# Designing a minibinder against a staphylococcal protein

The target is a Staphylococcus protein containing a pyridoxamine 5'-phosphate oxidase N-terminal domain.

Target sequence: MNLPKEIIELLNGQDLEDKKHLVMMLQSITAEGYPHTAMVSVGEIVAIDSDNIRIALWPDTQTAQRLVETGKGSLVIVYAKKIYYIELDLSVLPSLNNEIYCRLRFEASVKTVKEDNAKYAEIISGISIQLYDAENVVERWKVTVKELLDA

Starting binder, 91 residues: GEEEARRLYRELVRRAEADDNPAVKRDLKRLLEAEPESFLQAAMAFVAIAQKSKDEEFRRVAKRFYRVGMRIHRAANGRSEDDDFDFLPGQ

Folding the sequences together gives this model.
């Protein structure tokens, strides 16, 4: 299954300042079989091509643990008045770890892409955030994105 | 605790040394040369290494080592295993 071009452009690791308000949902499966949802930003996810995504997470989070345990996740992205459901098979990328931030990095194969609309409504926005220290965060994202591209 | 982490680490080294896939042995050598600073760092590496192995038990032990390393890391930073700060987990 192929990522749409607009999602590839969204997740291209460029123009992070312009995209800093956008939040996507990264879903995983708990041991009890319930969905676990994290909010992620463009500084943590890069599309390598139409079939492959890389994701960087702090290794001490529940989401990182669930993805390591199951090797499965989903992205939900509201963007450009559309919603995308993206199912992923994930594996851990090697990391030998004198990196400043010590991140757990994943490669993710895109298994399915579903684009959806409401027949009786128009999507006008997704989840947006305001970063308290946007300058510092975006600078850190530039490092994270570079590390994901070089994986 | 740490005794369990050391036992799991030694087991993972043995399984990696005995693995049929030469990439596993090569990656083990790189891990040992990198001298990871924590059980969690070592566990992150072993999860990646074990994915290259046909030995399913190696993969299970690596995942267990990651859980134990996570628990030790959280305890060392004053966090309980029930604390989970998952808003923007990559920031």

The binder's third and fourth helices lie against target P59 to E69, with the third also reaching V92, C102 and L104. Its tail, a C-terminal loop, runs along the target strand from H36 to V40. All structures and binding effects here are computed rather than measured, and may be mistaken. Each design mutates the working design, meaning the best binder so far.

## Design 1

Changing L to I at position 31 and A to S at position 34 leaves predicted binding about the same. Both sit in helix 2 and make no lasting target contact before or after. Neither is kept.

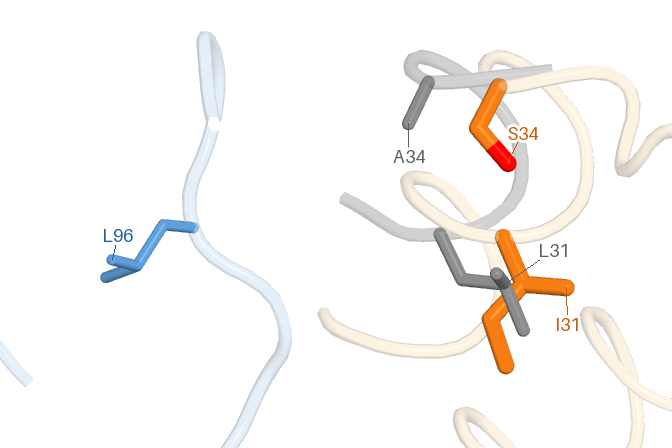
L to I at position 31 and A to S at position 34 near target L96, with old side chains gray, new ones orange and target residues blue. These views use one predicted model apiece and draw its polar contacts as dashes; the text counts only contacts that most of the models share.

## Design 2

With Y to F at position 66 and D to Q at position 86, the design is expected to be a stronger binder. In helix 4, F66 gives up tyrosine's hydrogen bond to the target P59 backbone but keeps its packing and adds A64.

The pose shifts, and tail residue 86 leaves target H36 and T63. As glutamine it pairs backbones with target M39, hydrogen-bonds to T61 and the W58 backbone, and lies against V40, E44 and L57. A longer, neutral amide may suit a spot beside acidic E44, though either mutation could be responsible. Both are carried forward.

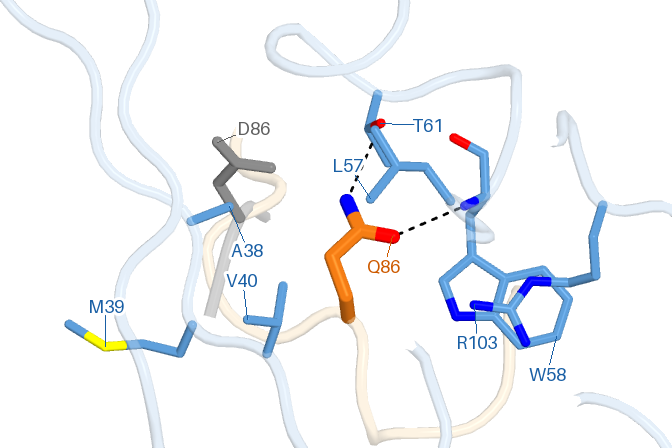
D to Q at position 86 near target M39, W58 and T61, with the old binder laid onto the new pose.

## Design 3

R to E at position 79 and D to F at position 83 give what is expected to be a much weaker binder. Tail residue R79 loses its salt bridge to target D60, which glutamate would tend to repel. F83 finds no stable partner, and binder R74 loses its bond to the D60 backbone. Both mutations are dropped.

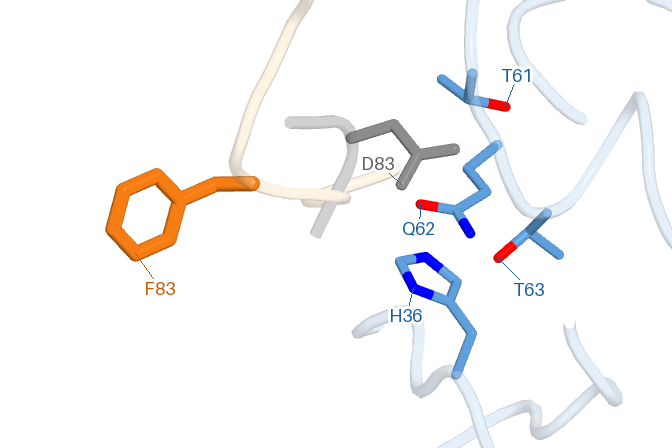
D to F at position 83 near target H36, T61, Q62 and T63.

## Design 4

Next come A to H at position 48 and P to R at position 89, and a stronger binder is expected. In helix 3, alanine simply rested on target V92; histidine hydrogen-bonds to that backbone and reaches L93 and P94. In the tail, R89 replaces a glancing contact with packing on target W58 and T61, a salt bridge to D60 and a backbone hydrogen bond to R140. Both plausibly help, and both join the working design.

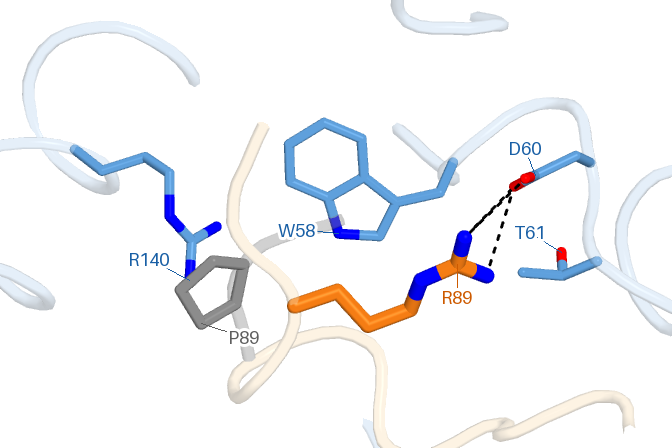
P to R at position 89 near target W58, D60, T61 and R140.

## Design 5

The design with H to A at position 48 and F to M at position 87 is expected to bind more weakly. A48 forfeits the bond to target V92. Tail residue M87 retains most of phenylalanine's largely hydrophobic surroundings, including target V23, M39 and W141, but loses I129. Either loss could matter, and neither mutation stays.

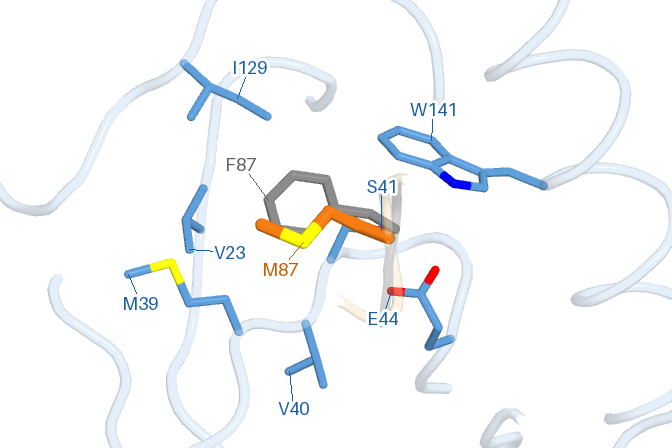
F to M at position 87 among target V23, M39, I129 and W141.

## Design 6

A much weaker binder is expected from Q to F at position 41 and M to T at position 44, both in helix 3. F41 gains contact with target Y101. However, methionine spanned target P59, C102 and L104, while T44 reaches only L104, suggesting that this patch needs a long nonpolar side chain. The pair is discarded.

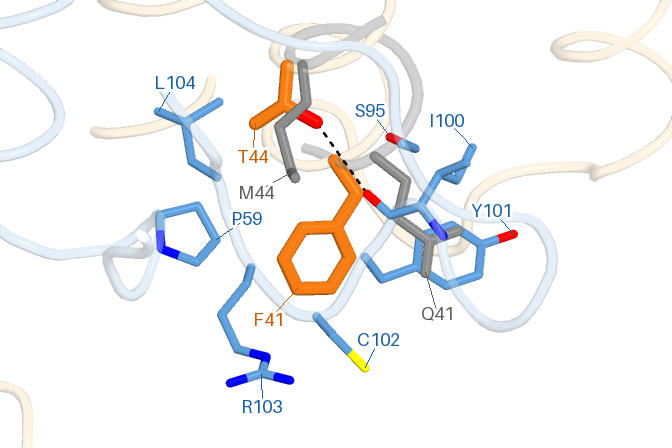
M to T at position 44 and Q to F at position 41 near target P59, Y101, C102 and L104.

## Design 7

H to L at position 73 and L to A at position 88 make little difference to predicted binding. In helix 4, L73 still touches target D60 without histidine's hydrogen bond, so that bond seems dispensable. Tail residue 88 only grazes the target either way. The working design stands.

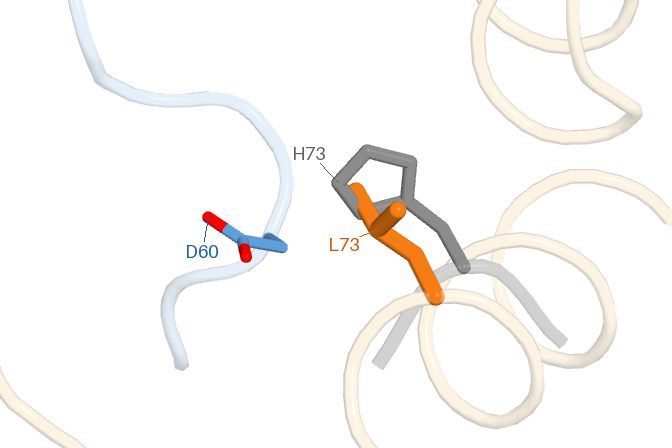
H to L at position 73 beside target D60.

## Design 8

After Q to L at position 51 and Q to H at position 86, the design is expected to be a far weaker binder. In helix 3, leucine cannot reproduce glutamine's hydrogen bond to the target V92 backbone and touches only S91. H86 retains most tail contacts but loses the bond to target T61. The lost polar contacts may explain the drop, and neither mutation is kept.

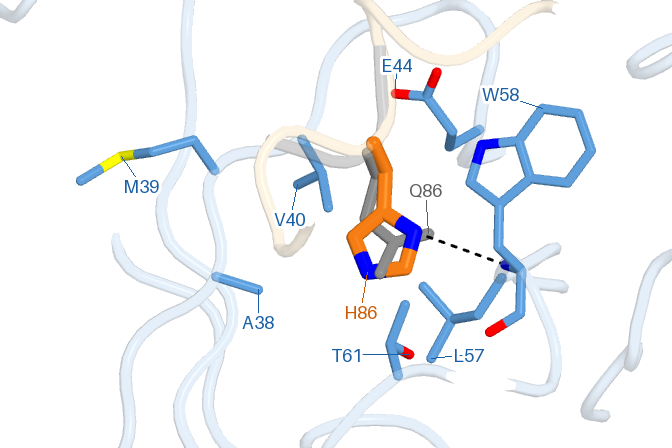
Q to H at position 86 near target M39, W58 and T61.

## Design 9

R to I at position 79 with F to Y at position 87 is expected to make a weaker binder. Uncharged I79 cannot form the salt bridge to target D60. Y87 keeps the ring's packing and adds target L131, while its backbone bond moves from R140 to E44. The missing salt bridge is the simpler explanation, though unproven. Both are set aside.

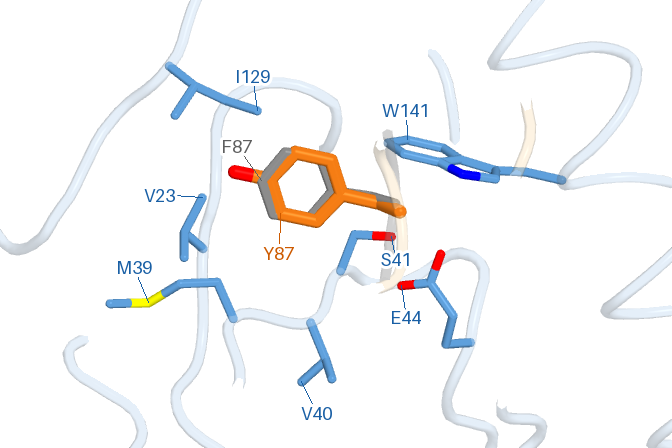
F to Y at position 87 among target V23, M39, E44 and W141.

## Design 10

Mutating M to R at position 70 and H to S at position 73 yields a design expected to be a stronger binder. Methionine only leaned on target D60 and Q65. From the same spot in helix 4, arginine hydrogen-bonds to Q65 and the D60 and T61 backbones, a good match for this polar stretch. S73 nearly loses contact with target D60 but may leave room for the arginine. Both enter the working design.

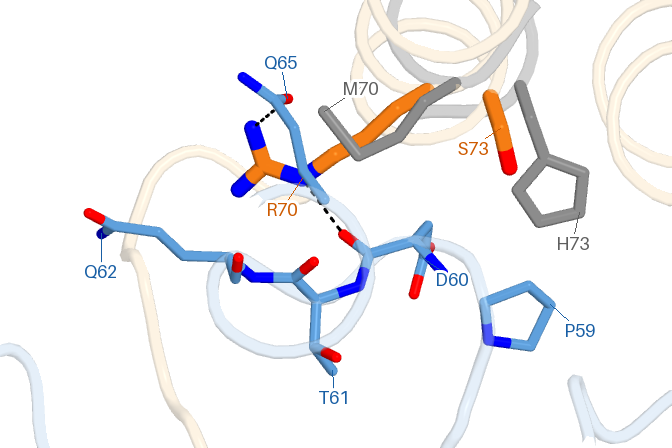
M to R at position 70 and H to S at position 73 near target D60, T61 and Q65.

## Design 11

With K to M at position 63 and Q to E at position 86, a much weaker binder is expected. In helix 4, M63 touches target V68 and E69 but loses lysine's bond to the E69 backbone. The pose shifts, and E86 leaves target E44, L57 and W58 for Q62 and T63, perhaps repelled by E44. Neither is retained.

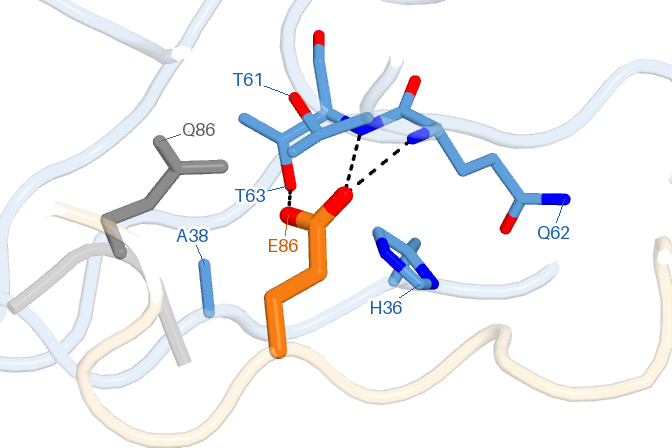
Q to E at position 86 near target T61, Q62 and T63, with the old binder laid onto the new pose.

## Design 12

Q to E at position 86, now paired with L to F at position 88, is expected to give a weaker binder. Again the pose shifts and E86 settles by target T63, displacing binder D84 from target H36 and A38. F88 merely brushes target M39. The repeated rearrangement points to the negative charge at 86, and both mutations are dropped.

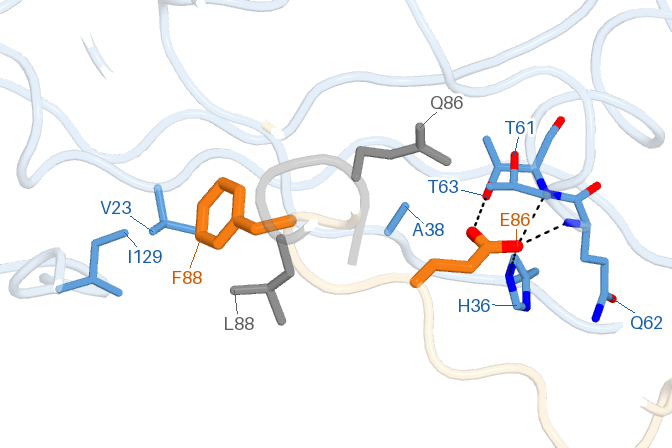
Q to E at position 86 and L to F at position 88 near target H36, Q62 and T63, with the old binder laid onto the new pose.

## Design 13

Predicted binding is essentially unchanged by A to S at position 45 and R to K at position 67. S45 in helix 3 gains a hydrogen bond to target S95, while K67 in helix 4 loses the salt bridge to target E69. These may cancel, or both may be minor. Neither is adopted.

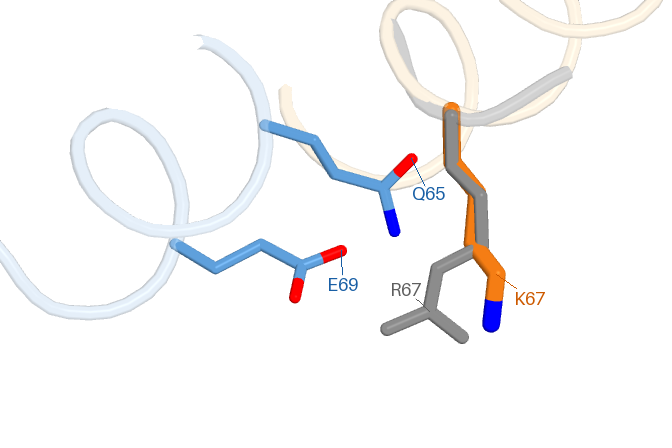
R to K at position 67 near target Q65 and E69.

## Design 14

Q to E at position 51 and R to Q at position 89 produce what is expected to be a weaker binder. Glutamate lacks glutamine's hydrogen-bond donor and loses target V92. Q89 gives up the salt bridge to target D60 and only skims W58 and R140. The working design is unchanged.

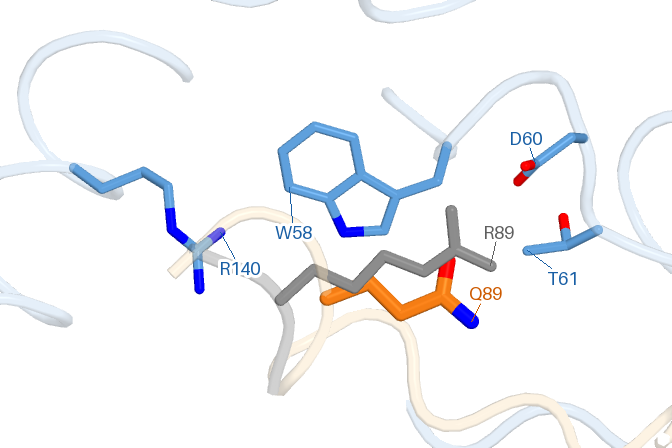
R to Q at position 89 near target W58, D60 and R140.

## Design 15

A weaker binder is expected with F to Y at position 66 and R to N at position 67. Y66 hydrogen-bonds to the target P59 and Q65 backbones, but binder R70 loses its own bond to Q65, possibly through competition. The short N67 loses target E69 and most contact with Q65. Both are discarded.

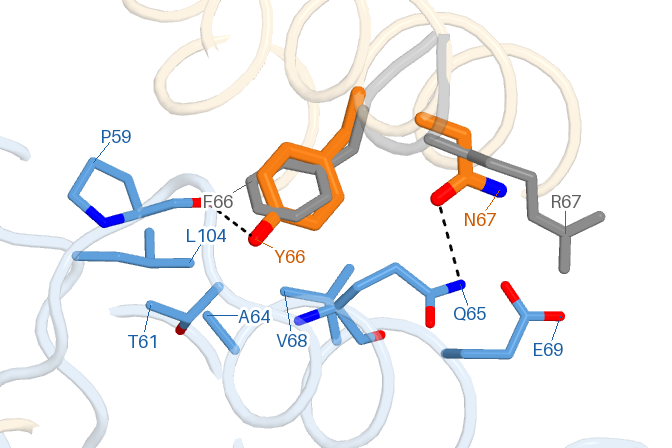
F to Y at position 66 and R to N at position 67 near target P59, Q65 and E69.

## Design 16

The combination of Q to H at position 51 and R to Y at position 74 is expected to be a far weaker binder. Like leucine and glutamate, H51 loses target V92. In helix 4, Y74 lacks arginine's bond to the target D60 backbone and hardly reaches that residue. Neither is carried forward.

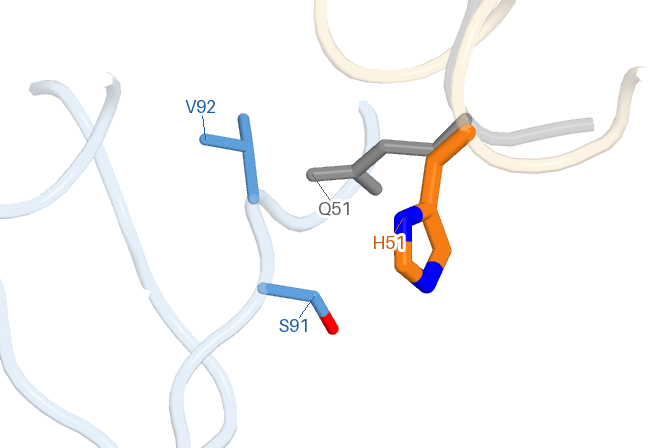
Q to H at position 51 near target S91 and V92.

## Design 17

A to N at position 34 with R to I at position 89 is expected to bind more weakly. Residue 34 remains marginal, near target N97. I89 loses the contacts with target W58, D60 and R140 almost entirely, making it the likelier cause. Both are dropped.

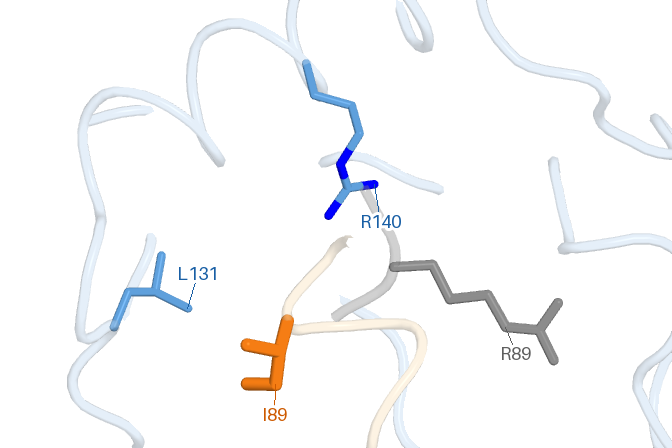
R to I at position 89 near target L131 and R140, with the old binder laid onto the new pose.

## What this target wants

Design 10 is the best overall and is expected to be a much stronger binder than the start, with a confidently modelled interface. It carries H48, F66, R70, S73, Q86 and R89.

Final sequence: GEEEARRLYRELVRRAEADDNPAVKRDLKRLLEAEPESFLQAAMAFVHIAQKSKDEEFRRVAKRFFRVGRRISRAANGRSEDDDFQFLRGQ

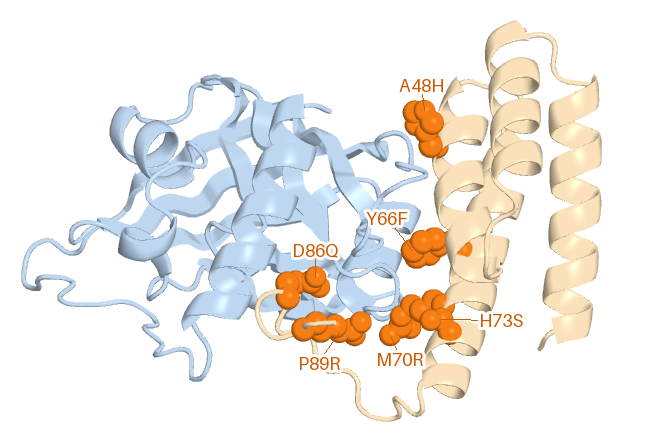
The final complex, with the target pale blue, the binder pale orange and side chains that differ from the start as orange spheres.

Because mutations came in pairs, individual preferences are inferences. The predictions favor arginines around target D60: binder R79 and R89 for salt bridges, and R70 and R74 for backbone hydrogen bonds. They favor hydrogen-bond donors, binder H48 and Q51, facing the target V92 backbone, and neutral Q86 anchoring the tail between target M39, W58 and T61.

Nonpolar packing comes from long binder M44 against target P59, C102 and L104, aromatic F66 against target V68 and L104, and aromatic F87 against target V23, M39 and W141. Binder positions 31, 34, 73 and 88 appear more tolerant.

The predictions argue against removing the arginines around target D60, placing acids at binder positions 79 or 86, shortening M44 or replacing Q51.